The binder covers a surface of a Streptococcus DUF386 family protein that is built from strands and the loops beside them, with hydrophobic, polar and charged side chains lying close together.

The target's sequence is: MIYDLIENIGHYKGLDPYFDKAIASIQSADYLHQDIGGYQVDGDRVFYMVQENKLVEPVNRFEYHRRYADLHFLVSGEEVISYAYDTNAELEPFSITSDIGFLAASKQLDLVINNRFFAFFFPGEAHLPNQVSGLGRQVRKCVYKIWIED

The starting design, a minibinder of 66 residues, is: RDIWELDQEEFEEVAERLHEKLEEEKGEEVSAAEIIARMSNFADAQAILIIDPELKKEFEEVMDEQ

Folding the sequences together gives this model.
Amino acid sequence: MIYDLIENIGHYKGLDPYFDKAIASIQSADYLHQDIGGYQVDGDRVFYMVQENKLVEPVNRFEYHRRYADLHFLVSGEEVISYAYDTNAELEPFSITSDIGFLAASKQLDLVINNRFFAFFFPGEAHLPNQVSGLGRQVRKCVYKIWIED
Amino acid sequence: RDIWELDQEEFEEVAERLHEKLEEEKGEEVSAAEIIARMSNFADAQAILIIDPELKKEFEEVMDEQ
């Protein structure tokens, strides 16, 4: 996983061609001008959403993907996202059509996400977003879905 | 109505109705509609509808049944 300042995102160019497209999109700041909605950068291979989320208390049910990476940051507010660096068995069967599965974390790192920091999770990396941080429960969130080829 | 016009509570209500409909039709398997109804992360739940266009179509049908 990657946790860094949004201003440093250009340092990660060259890791993956679809990630490069997401980086260029983020550096353009186009997401700041979007209403709530879904927006394509490169068809279904790179797209993002702008949404207002209500934050919740955490439950030990971490999500992971097999085809898409997730890149999370906020337009406004503050969120906690946990990264599981050690996990138990799957809580339920992985959904191929939805590209999502769920794991319980046995060891985790909690990350503060806002309009300055992003978190990037590779396919297979279990994470728990949408957690309260103590600064209020309403956030405006930007999430990129980035296709990662085998 | 567009899926992006739903607030989080409305989205969760439609997802729960879709889950109930699919359980009735397909039995008691865990469905993608159950997944999105149980997700606390609204943006990530909506991403599933983009990734799974058949589920999106079924979601929109339920959403339009007012």

The binder meets this surface through its third helix and the flanking loops, with further contacts from its first two helices and the loop near its N-terminus. All structures and binding effects described here are computed by a structure prediction model, not measured in a laboratory. Each variant is made from the running best, initially the starting design, and compared with it. Replacements are always in the binder, and target residues are marked as such.

What happens with I51V, at the end of the third helix, and D52Q, just beyond it?

The pair is predicted to destabilize the complex. I51 rests against target F47, Y68 and S98, whereas the shorter valine reaches only target Y68. Q52 still hydrogen bonds to target T97 and adds a bond to target S98. Lost packing may outweigh the polar gain, although the two replacements cannot be judged separately.

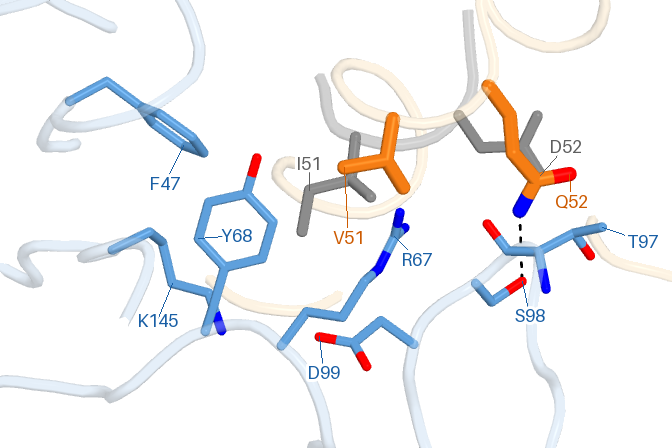
I51V and D52Q are shown near target F47, Y68, T97 and S98, with old side chains in gray, new ones in orange and target residues in blue. Each close-up shows one of several predicted models, with close polar atoms joined by dashes; the text goes by what most predictions agree on, which may be fewer bonds.

How does the design respond to A32M and D52Y?

This variant is expected to reduce affinity sharply. A32, in the second helix, only grazes target S98, while D52 hydrogen bonds to target T97. With both enlarged, the binder cannot be placed reliably, so crowding against that target loop is only a guess.

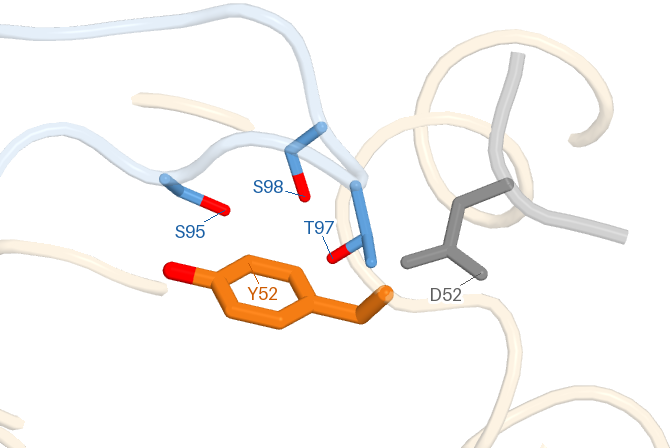
D52Y is shown beside target S95, T97 and S98, with the variant laid onto the earlier design's pose.

What follows from W4S in the N-terminal loop and A47F in the third helix?

The predicted effect is strongly negative. W4 lies over target G37, G38 and M49, and A47 sits against target M49 and K145. The variant has no dependable binding position. Serine probably leaves the glycines uncovered, and phenylalanine may not fit where a methyl group does.

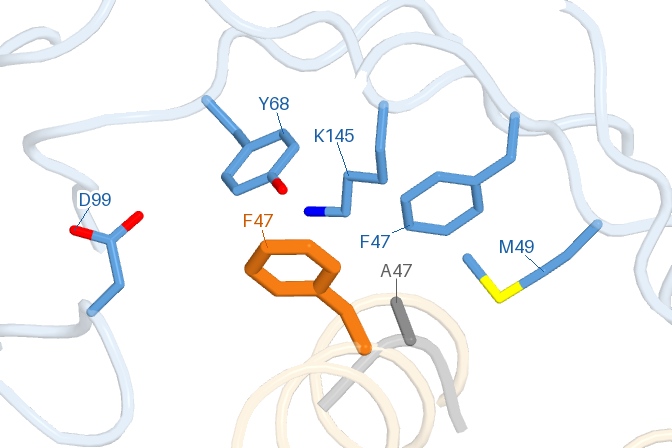
A47F is shown among target F47, M49, Y68 and K145.

How do Q8Y, in the first helix, and D52N fare?

They are far inferior by the score. Q8 hydrogen bonds to the backbone of target K54, but tyrosine finds no lasting partner. N52 gives up aspartate's hydrogen bond to target T97 and merely brushes that residue and target S98. Loosening two separate polar attachments plausibly explains the drop.

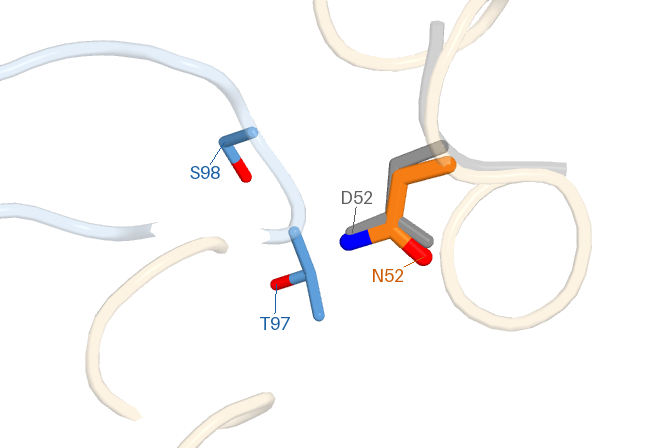
D52N is shown next to target T97 and S98.

What is the effect of pairing W4V with V30R?

The combination is predicted to be highly deleterious, and it leaves the binder's placement uncertain. V30, in a loop, makes only glancing contact with target E92. Arginine could in principle pair with that glutamate, but valine at position 4 probably cannot match the broad ring that covers target G37, G38 and M49.

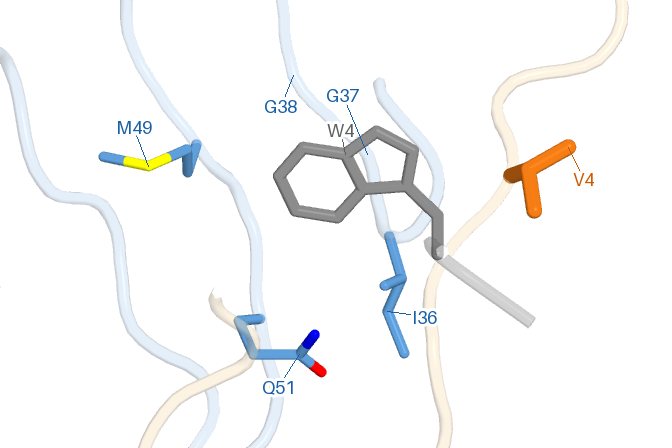
W4V is shown near target G37, G38 and M49, with the variant superimposed on the earlier design's pose.

What do Q8F and I51Q do together?

They are predicted to destabilize the complex severely, with no trustworthy arrangement of the two chains. Phenylalanine has no side-chain group to hydrogen bond with the backbone of target K54. Glutamine brings a polar amide to where I51 meets target F47 and Y68. Either mismatch could be responsible.

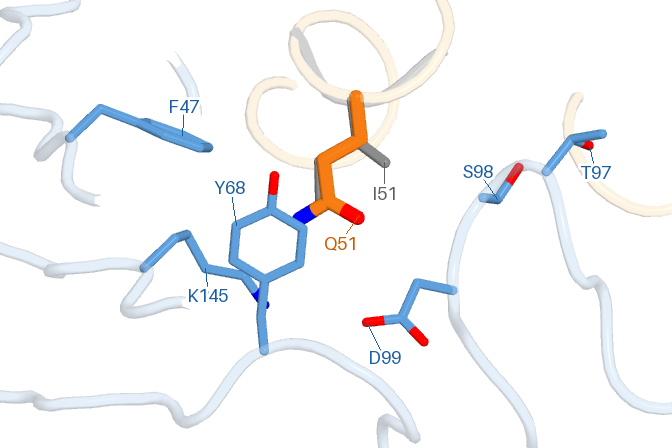
I51Q is shown near target F47, Y68 and S98, with the variant laid onto the earlier design's pose.

What if the third helix carries A43S and A47M?

Affinity is expected to be greatly reduced. A43 nestles against target Q51 and bonds through its backbone to target N53, while A47, a turn later, meets target M49 and K145. The new contacts cannot be assigned with confidence, but this helix face may lie too close to the target for larger side chains.

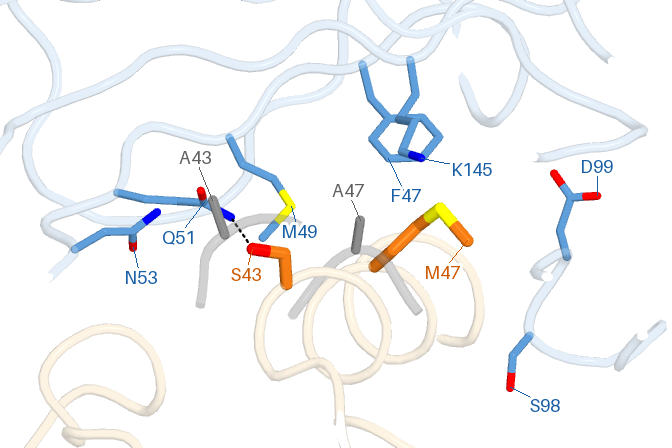
A43S and A47M are shown with target M49, Q51, N53 and K145.

And what if those positions carry A43K and A47Y?

The predicted effect is strongly negative here too, and no reliable binding mode emerges. A long charged chain and a bulky ring replace the methyl groups facing target Q51, M49 and K145. The result fits a shortage of room, although neither alanine has been replaced alone.

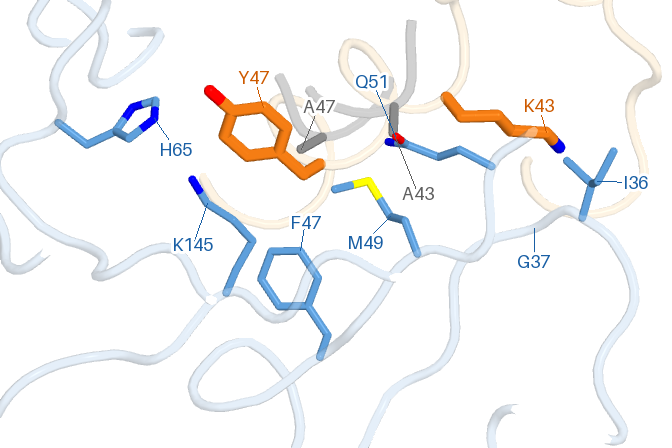
A43K and A47Y are shown with target F47, M49, Q51 and K145.

What comes of W4F together with N41D, in the loop before the third helix?

This variant is predicted to stabilize the complex and becomes the running best. F4 covers target G37, G38 and M49 as tryptophan does, suggesting that either flat ring suits the exposed backbone there. D41 keeps asparagine's hydrogen bond to target N53 and its contacts with target P129 and N130, and adds a salt bridge to target K141. That charge pair is a likely source of the gain despite the nearby acidic target E79, though its effect is not isolated.

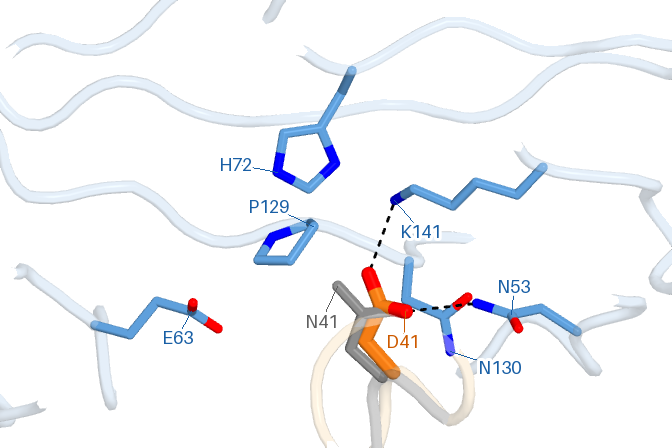
N41D is shown among target N53, P129, N130 and K141.

How do D44S and I50W, both in the third helix, change the picture?

They are expected to enhance affinity, and they join W4F and N41D in the running best. Binder D44 forms a salt bridge with target K145 but also sits near the acidic target E63 and D70; serine gives up both attraction and repulsion, and makes only light contact. I50 touches just target F47, whereas W50 spreads across target G38, Y39, Q40, F47 and M49, and both contacts and hydrogen bonds to target D44. Broader burial and relief of repulsion may each contribute.

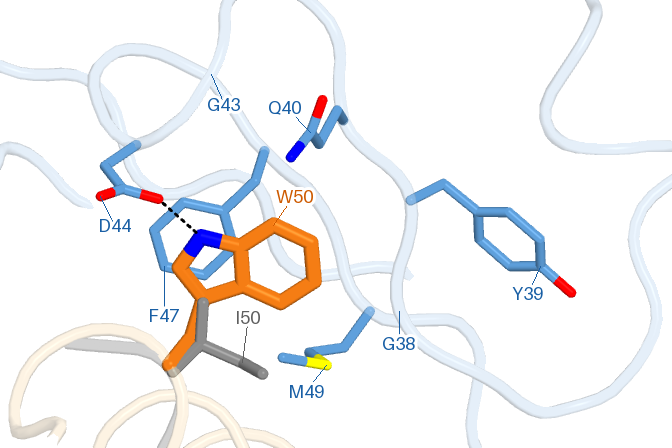
I50W is shown with target G38, Y39, Q40, D44, F47 and M49.

Where do Q8A and D41G leave the design?

It is far inferior to the running best by the score. A8 trades the bond to target K54 for one between its own backbone and that of target E52. G41 loses the salt bridge to target K141 and the hydrogen bond to target N53, and only skims target N130. Emptying this polar site is probably costly, and glycine may also loosen the loop.

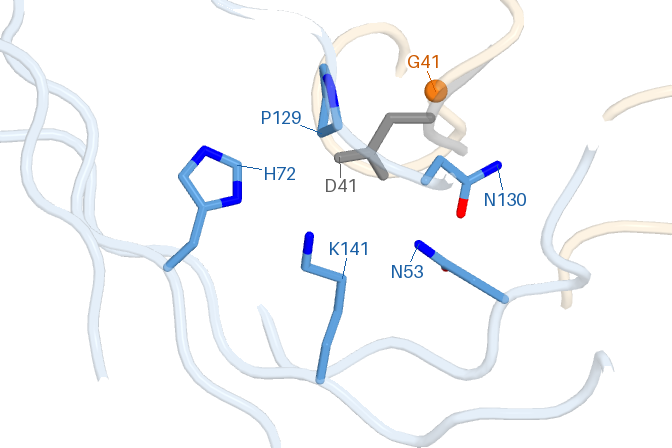
D41G is shown near target N53, P129, N130 and K141.

What results from the neighboring loop replacements M39T and S40E?

They are predicted to be deleterious. M39 leans on target I100, but the shorter threonine loses that contact and scarcely reaches target F102. E40 preserves serine's backbone hydrogen bond to target N130 and adds contact with target V56. That addition apparently fails to offset the losses, which include the backbone bond from binder A43 to target N53.

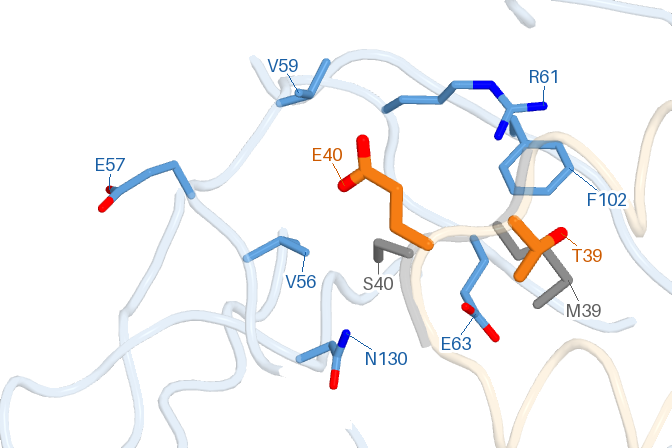
M39T and S40E are shown with target V56, R61, F102 and N130.

What about D7T and E9D, around the start of the first helix?

The pair is predicted to be neutral, so the running best is unchanged. Neither D7 nor E9 has a persistent target contact, and T7 has none either. D9 gains a salt bridge to target K54, while binder W50 loses its packing against target D44. These changes may cancel, or the new charge pair may be worth little in competition with water.

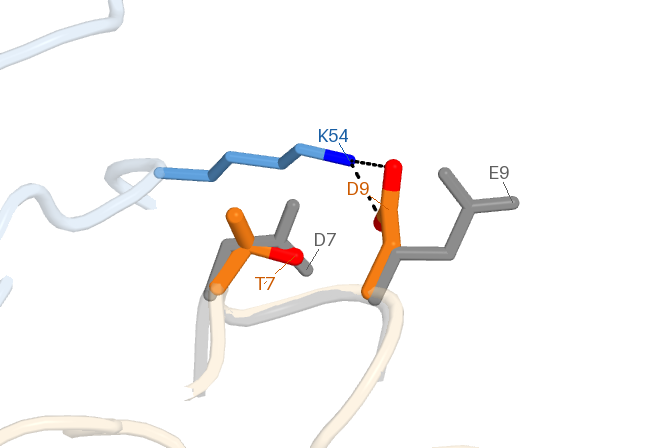
D7T and E9D are shown with target K54.

How does D41G perform alongside I51M?

A large reduction in affinity is expected. Glycine again forfeits the links to target N53 and K141. M51 retains target Y68 but loses target F47, as valine does at this position, hinting that isoleucine's shape is better at reaching both rings. How the cost divides between the replacements is unknown.

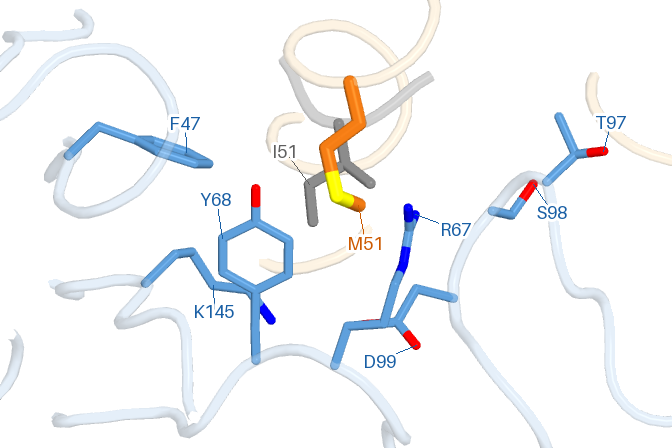
I51M is shown near target F47, Y68 and S98.

What do I35L in the second helix and K56R in the fourth bring?

Their predicted effect is negative. I35 touches both target I100 and F102, while leucine keeps only the latter. Neither lysine nor arginine at position 56 engages the target steadily. The branching of residue 35 may therefore matter, although binder residues 41 to 43 also lose some contact.

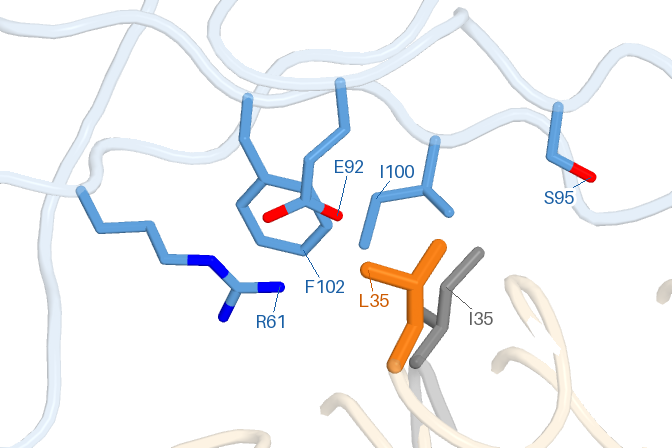
I35L is shown beside target R61, I100 and F102.

What is the outcome of D41N with W50Q?

The variant is predicted to destabilize the complex greatly, and its position on the target is unresolved. Asparagine lacks the charge that pairs with target K141, and glutamine lacks the ring that spans the patch around target F47. Since the starting design docks with N41, W50Q may be the greater burden, but that is an inference.

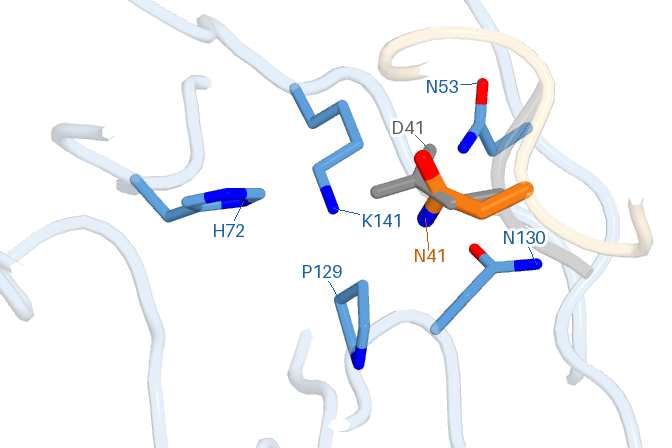
D41N is shown near target N53, N130 and K141, with the variant superimposed on the earlier design's pose.

How do M39Y and W50M affect the complex?

They are predicted to be strongly deleterious. Y39 loses methionine's contact with target I100 and only brushes target R61 and F102. M50 keeps target F47 but gives up the rest of tryptophan's footprint, including the hydrogen bond to target D44. Hydrophobic character alone seems insufficient without a matching shape.

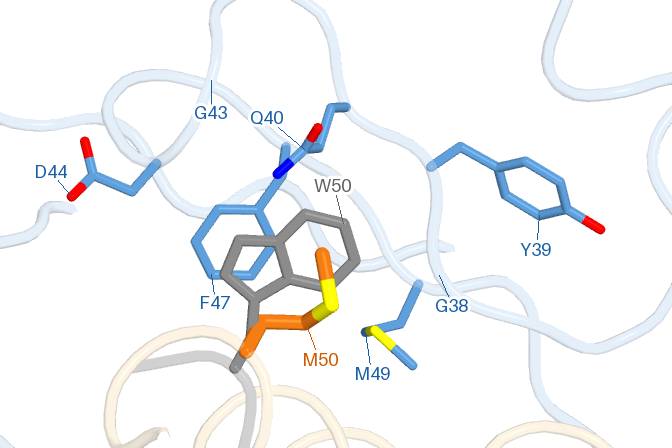
W50M is shown with target G38, Y39, Q40, D44, F47 and M49.

The best design overall carries W4F, N41D, D44S and I50W. It is far superior to the starting design by the score, and its interface is predicted with confidence.

Its sequence is: RDIFELDQEEFEEVAERLHEKLEEEKGEEVSAAEIIARMSDFASAQAILWIDPELKKEFEEVMDEQ

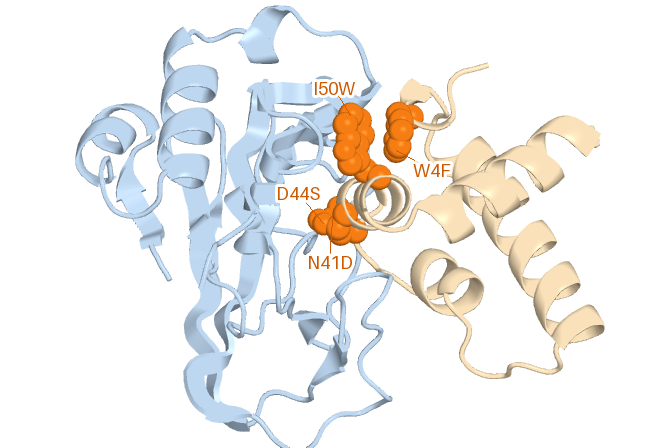
The whole final complex is shown with the target in pale blue, the binder in pale orange and the side chains that differ from the start as orange spheres.

Because the replacements come in pairs, what this target wants at any single position is an inference. The predictions favor an aromatic ring at binder position 4, over target G37, G38 and M49, and tryptophan at 50, spanning the patch around target F47 and bonding to target D44. They favor aspartate at binder position 41, beside target K141 and N53, and a small neutral residue such as serine at 44, near the acidic target E63.

Around that core, they favor keeping binder A43 and A47 small, I51 against target F47 and Y68, and I35 and M39 on the hydrophobic patch around target I100. Binder Q8 and D52 supply hydrogen bonds to target K54 and to target T97 and S98, respectively. The changes to avoid in the binder, by these predictions, are added bulk at 43 and 47, loss of the rings at 4 and 50, glycine at 41, aromatic residues at 8 and 52, and even conservative swaps that give up part of a hydrophobic contact.